# Nanobody design against a Slackia CarD-like/TRCF RNAP-interacting domain-containing protein

Target sequence: MFHQFDKVVYANYGACTITETDAHVSFGGGSEKTYYVLSPSSKRGGTVYVPVDHEDLMTPVINRTEALSLIESIDLIATDDFNDANSKTVEEHFKSRLRQCDCATAICVLKTMRERITEQKRKKRLPSSMYTRLFDQANHRVLSELSAALEIEEDEVVQFIVAHNRDANA

Starting nanobody, numbered sequentially along the chain: QVQLVESGGGLVQAGGSLRLSCAASGSISSILRMGWYRQAPGKERELVAAIAVYVNITYYADSVKGRFTISRDNAKNTVYLQMNSLKPEDTAVYYCAARSGSYGFRYWGQGTQVTVSS

The predicted pose of the binder on its target:
Amino acid sequence: MFHQFDKVVYANYGACTITETDAHVSFGGGSEKTYYVLSPSSKRGGTVYVPVDHEDLMTPVINRTEALSLIESIDLIATDDFNDANSKTVEEHFKSRLRQCDCATAICVLKTMRERITEQKRKKRLPSSMYTRLFDQANHRVLSELSAALEIEEDEVVQFIVAHNRDANA
Amino acid sequence: QVQLVESGGGLVQAGGSLRLSCAASGSISSILRMGWYRQAPGKERELVAAIAVYVNITYYADSVKGRFTISRDNAKNTVYLQMNSLKPEDTAVYYCAARSGSYGFRYWGQGTQVTVSS
């Protein structure tokens, strides 16, 4: 059960704040149902309605301590070596991994797509649009969740990670 | 500040097993990651295995994958390295290390000798 102002990750919206827990709404001329109302952290915003009987599709945003532990451990997350001759099979594999995943899994996909795009560029090839879309999806999830957990702006997250980890060599 | 105490090293024949322990004390709530490094004579210290404290992430160097297992006992603030199928090339001083969230301070134990005879 979630409460007003809880932060959750939902679908492809990344981190969201619950603004209402008991909104009674009728969509498409159907019967009235009860919804959570979510406000995505993205400045493009919008409003997301999640039926209360689908609350298992929402995951709490990690807390600050978990976020710091994750940041300290990014280098430890292995990439996913999955590959196949059929590009649709590759895309479905990574889409499946990003469906209702934790932040560490999203980082795994992010690192994997970065690595494959970098290799394509090293070989003077154009980056795959499939890899780029998967990268963007994973990146949005990671940055929005860490932004929410650390209570900083999304565009500050990368610099925070760099600064926080700089002293690892001391 | 954090203190780390290793134990469990020793002499073992190739193919044998050892379990290393690292007990943490002091400001342990600040520890976000623990790991095991090793240093053989004439070689640089290398990361062998690591475990995140608050998220489910573990790491193993390629040379030890499938043979070594890192684990953590939250109640005892202790990290273990189970080393199976030991080889002479695993001979080294093994160091426990911990990273704190503040400025990424890294703390080291005193080291424990592991010697694998052929």

All structures and binding effects described here were computed, not measured.

## Step 1. R33V and T58D

When R33V and T58D were introduced, the prediction was much looser binding. In the binder's CDR1, R33 had formed a salt bridge with target D75, hydrogen-bonded to the backbone of E72 and rested against L76, while T58 in CDR2 only grazed L76. The variant could not be placed reliably. Valine lacks arginine's reach and charge, a plausible cause, although adding aspartate near an acidic helix may also have hurt.

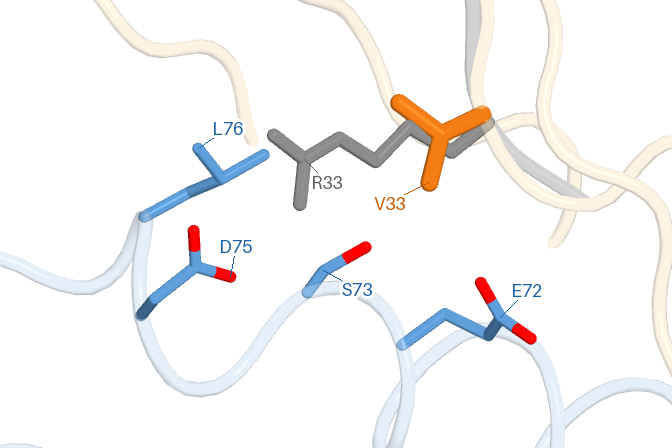
R33V laid onto the earlier design's pose, with the old side chain gray, the new one orange and target E72, S73, D75 and L76 blue. In every panel, a dashed line is a polar contact in that particular model; some don't hold up in repeat predictions, and the text doesn't count them.

## Step 2. Y59L and S100D

The computed outcome of Y59L with S100D was a strongly destabilized complex. Binder Y59 in CDR2 had lain against target L76, and S100 in CDR3 had brushed E72. No dependable pose emerged, but leucine may have covered L76 less well than a ring, or aspartate may have repelled E72.

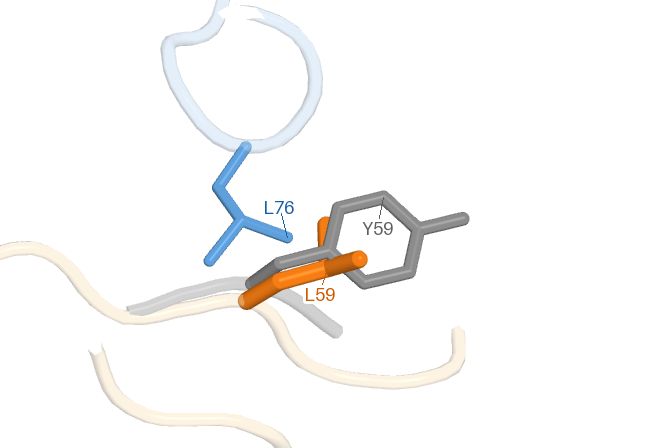
Y59L beside target L76.

## Step 3. R33G and Y103R

The R33G/Y103R variant showed far poorer predicted binding. In CDR3, arginine gained a salt bridge with target D167 where tyrosine had made no lasting contact, but G33 kept none of R33's interactions. Binder A50 also left target L76, Y54 lost its backbone hydrogen bond to S69, and R99 lost its salt bridge with E72. The new charge pair apparently could not offset a loosened hold on the helix.

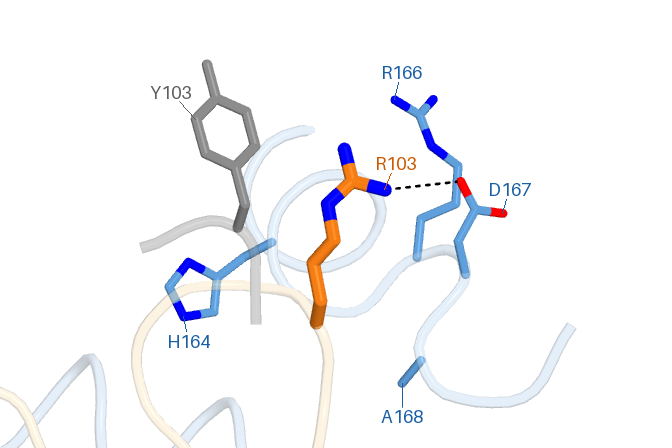
Y103R near target H164, R166, D167 and A168, with the old binder laid onto the new pose.

## Step 4. R33K and Y103F

The binder with R33K and Y103F was expected to bind much less avidly than the best design so far, and its placement was uncertain. Y103 had no persistent contact to lose, making R33K the likelier cause. Lysine keeps the charge but lacks the broad guanidinium group that probably let arginine engage target D75 and the E72 backbone together.

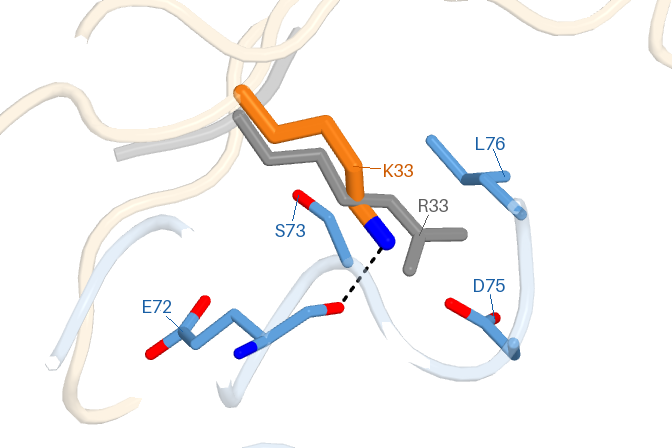
R33K with target E72, S73, D75 and L76.

## Step 5. L32I and V53K

Introducing L32I and V53K gave much looser predicted binding. Binder L32 in CDR1 had nestled against target L68, S69 and E72, with its backbone hydrogen-bonded to S69, which V53 in CDR2 just reached. With no trustworthy pose, either isoleucine's branching near the backbone or lysine's length and charge could have been responsible.

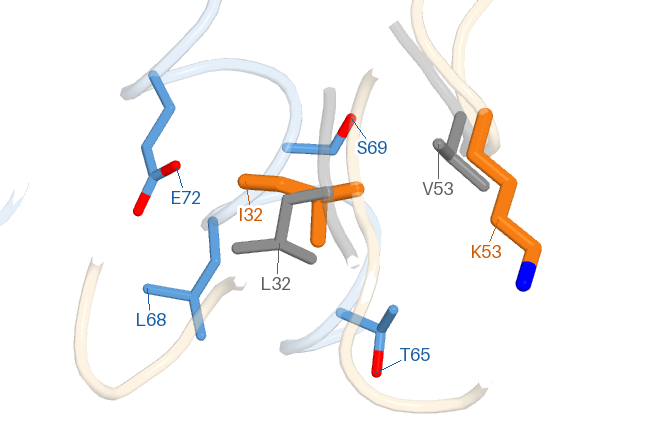
L32I and V53K with target T65, L68, S69 and E72.

## Step 6. L32I and Y103K

The modelled outcome of L32I with Y103K was a severely destabilized complex, again without a settled pose. Since binder Y103 had no stable hold on the target, this strengthened the suspicion that isoleucine fitted poorly against target L68, S69 and E72.

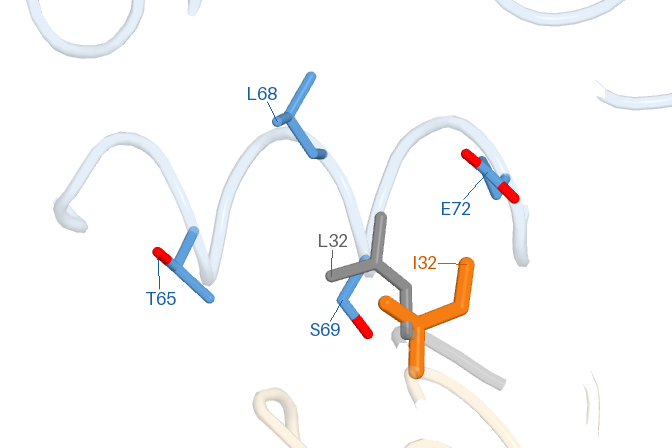
L32I with target T65, L68, S69 and E72.

## Step 7. L32I and R33T

The L32I/R33T variant showed far poorer computed binding and no reliable placement. Both edits altered CDR1 residues that had gripped the target helix from L68 to L76. Threonine is short and neutral and could not have replaced the salt bridge with D75, but its effect was inseparable from that of isoleucine.

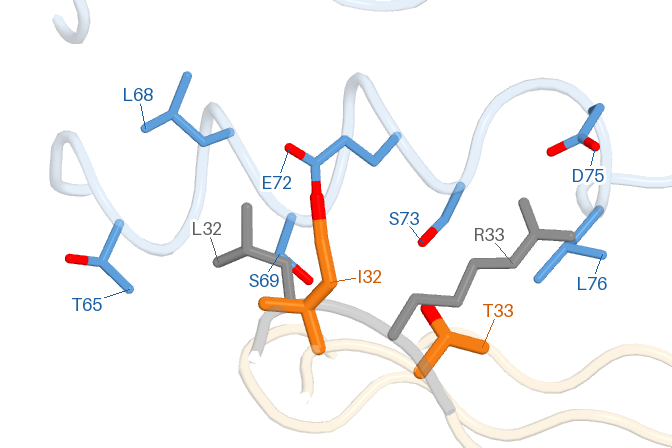
L32I and R33T with target T65, L68, S69, E72, S73, D75 and L76.

## Step 8. I28T and L32M

The binder with I28T and L32M was expected to bind more avidly than the best design so far, and both edits were carried forward. M32 preserved leucine's contacts, including the backbone hydrogen bond to target S69, and extended to T65. CDR1 position 28 made no lasting contact in either form. Methionine's flexible, unbranched chain may have followed the helix better than leucine or isoleucine, though it was not tested alone.

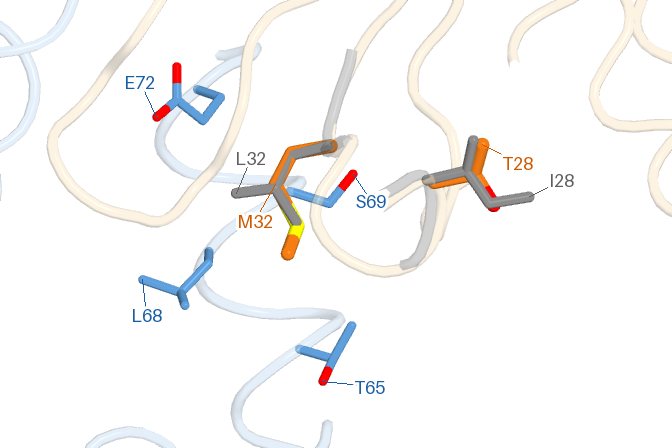
L32M and I28T with target T65, L68, S69 and E72.

## Step 9. R33Y and G104L

With R33Y and G104L introduced, predicted binding became much looser. Y33 still met target L76 but lost the bonds to D75 and E72. In CDR3, G104 had skimmed target E72, D167 and A168, whereas leucine held no contact. Binder M32 also parted from target T65, and I57 from L76. Hydrophobic contact seemed insufficient at position 33, and added bulk at 104 may have displaced the loop.

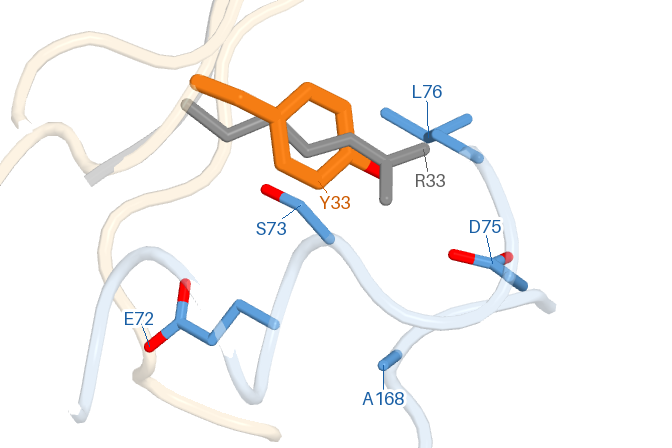
R33Y with target E72, S73, D75, L76 and A168.

## Step 10. V55L and S100N

The predicted outcome of V55L with S100N was a greatly destabilized complex. In CDR2, L55 touched target E66, S69 and L70 just as valine had, while N100 lost serine's faint contact with E72. Binder Y54 lost its backbone hydrogen bond to S69, perhaps because the larger leucine shifted CDR2, but the contacts did not fully explain so large a decline.

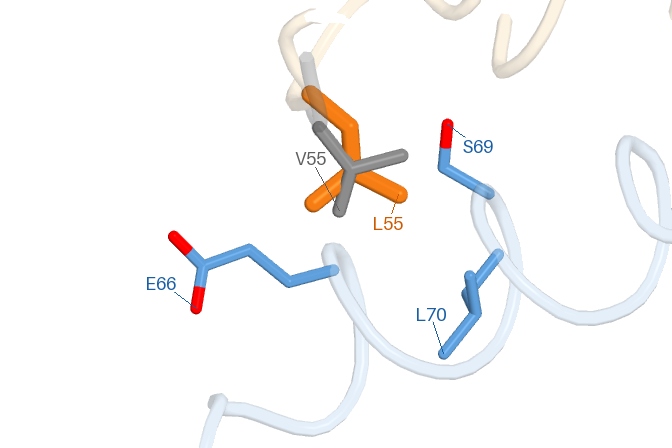
V55L with target E66, S69 and L70.

## Step 11. V53L and R99H

The V53L/R99H variant showed better predicted binding and became the best design so far. L53 formed a backbone hydrogen bond to target S69, which valine had only grazed. In CDR3, H99 replaced arginine's salt bridge to target E72 with a hydrogen bond. That salt bridge was therefore dispensable in this combination, although neither edit could be credited alone.

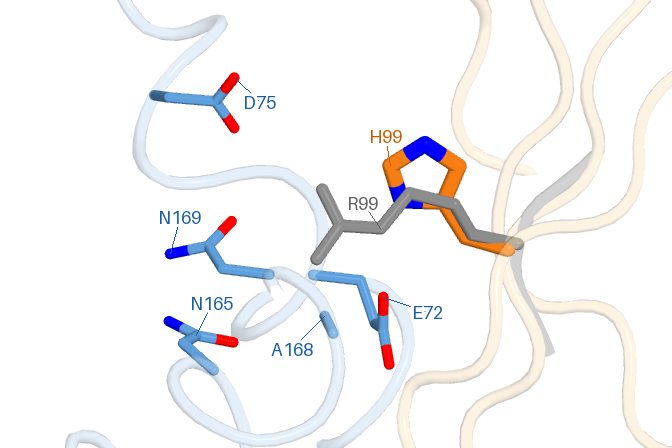
R99H with target E72, D75, N165, A168 and N169.

## Step 12. Y59H and H99N

The binder with Y59H and H99N was expected to bind less avidly than the best design so far. H59 stayed against target L76, but N99 no longer held E72. The backbone hydrogen bonds from binder L53 to target S69 and from G101 to H164 also disappeared. Asparagine may have been too short to reach E72, and histidine a more polar partner than L76 suited.

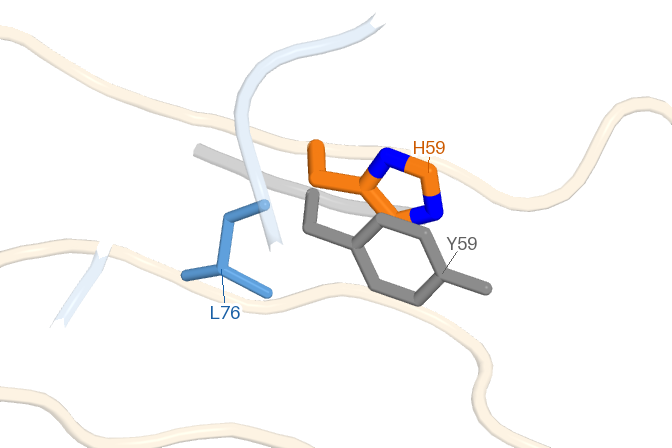
Y59H beside target L76.

## Step 13. R33Y and G101S

Introducing R33Y and G101S gave much looser computed binding, with no credible pose. Tyrosine again removed the charge that had paired with target D75. In CDR3, G101 had hydrogen-bonded through its backbone to target H164, and serine may have restricted the conformation this required.

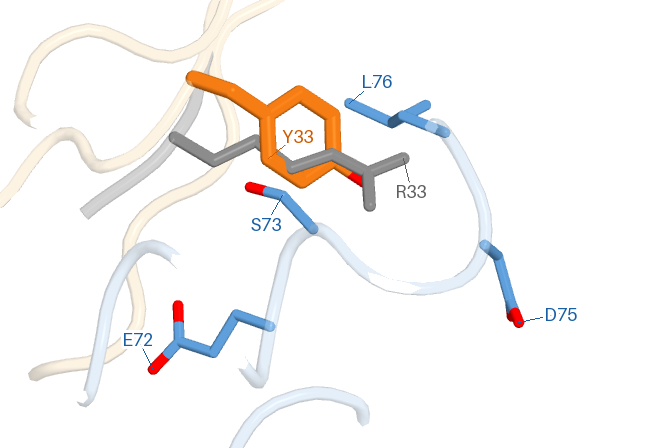
R33Y with target E72, S73, D75 and L76.

## Step 14. S102L and Y103P

The modelled outcome of S102L with Y103P was a stabilized complex, and both CDR3 edits were kept. L102 lightly touched target H164, where serine had made no lasting contact. P103 settled against H164, replacing tyrosine's glancing contacts with D167 and A168. Together they offered nonpolar surface to the histidine, and proline may also have stiffened the loop in a useful shape.

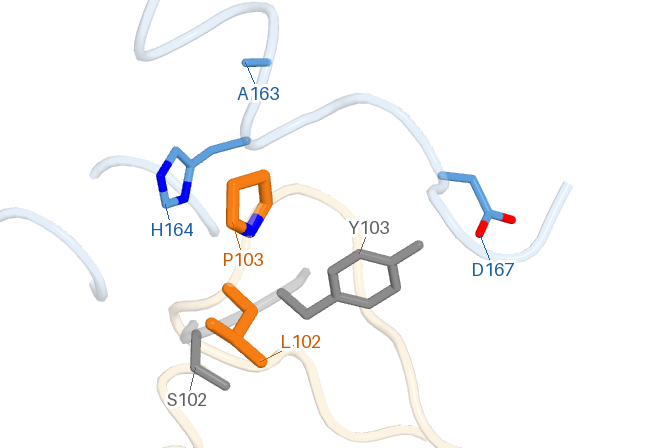
Y103P and S102L with target A163, H164 and D167.

## Step 15. L53S and Y54Q

The L53S/Y54Q variant showed poorer predicted binding. Both CDR2 positions kept their backbone hydrogen bonds to target S69, and Q54 met T65, E66 and S69 as tyrosine had. Binder I57, however, lost contact with target A104. The contacts explained little, though smaller, more polar side chains may have buried less surface.

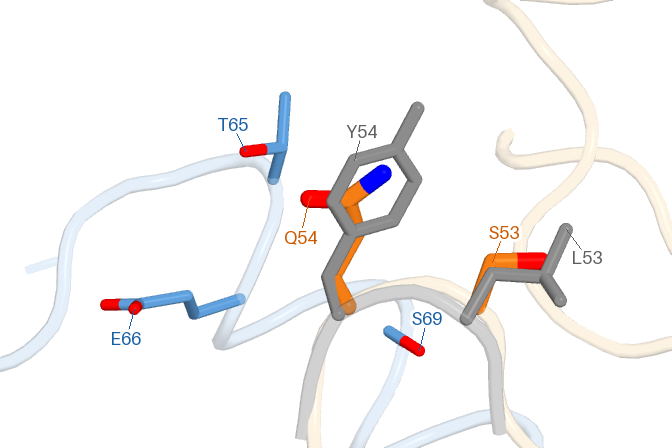
Y54Q and L53S with target T65, E66 and S69.

## The final design and what the target favored

The best design came from step 14 and carried I28T, L32M, V53L, R99H, S102L and Y103P. It was predicted to bind far better than the starting nanobody, through a confidently modelled interface.

Final sequence: QVQLVESGGGLVQAGGSLRLSCAASGSTSSIMRMGWYRQAPGKERELVAAIALYVNITYYADSVKGRFTISRDNAKNTVYLQMNSLKPEDTAVYYCAAHSGLPGFRYWGQGTQVTVSS

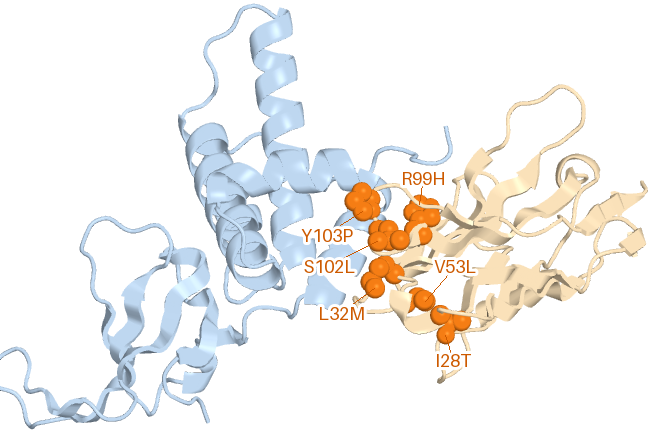
The final complex, with the target pale blue, the binder pale orange and side chains that differ from the start as orange spheres.

The predictions favored a binder that gripped the target helix from T65 to L76. Binder R33 appeared central, pairing with D75 while bonding to the E72 backbone. Beside it, flexible, nonpolar M32 covered T65, L68, S69 and E72, and H99 supplied a hydrogen bond to E72. Target S69 bonded to the binder backbone at positions 32, 53 and 54. The favored CDR2 was largely nonpolar or aromatic: L53, Y54 and compact V55 sat near S69, while A50, I57 and Y59 surrounded target L76.

CDR3 held a second patch. Binder G101 bonded through its backbone to target H164, with P103 against the same residue and L102 close by. G104 and F105 engaged A168, and the R106 backbone bonded to N169.

The predictions argued most consistently against replacing R33, even with lysine, and against isoleucine at 32. They also discouraged enlarging V55, S100, G101 or G104, replacing Y59, placing asparagine at 99 and making positions 53 and 54 more polar. Because every edit was tested in a pair, these cautions remained inferences.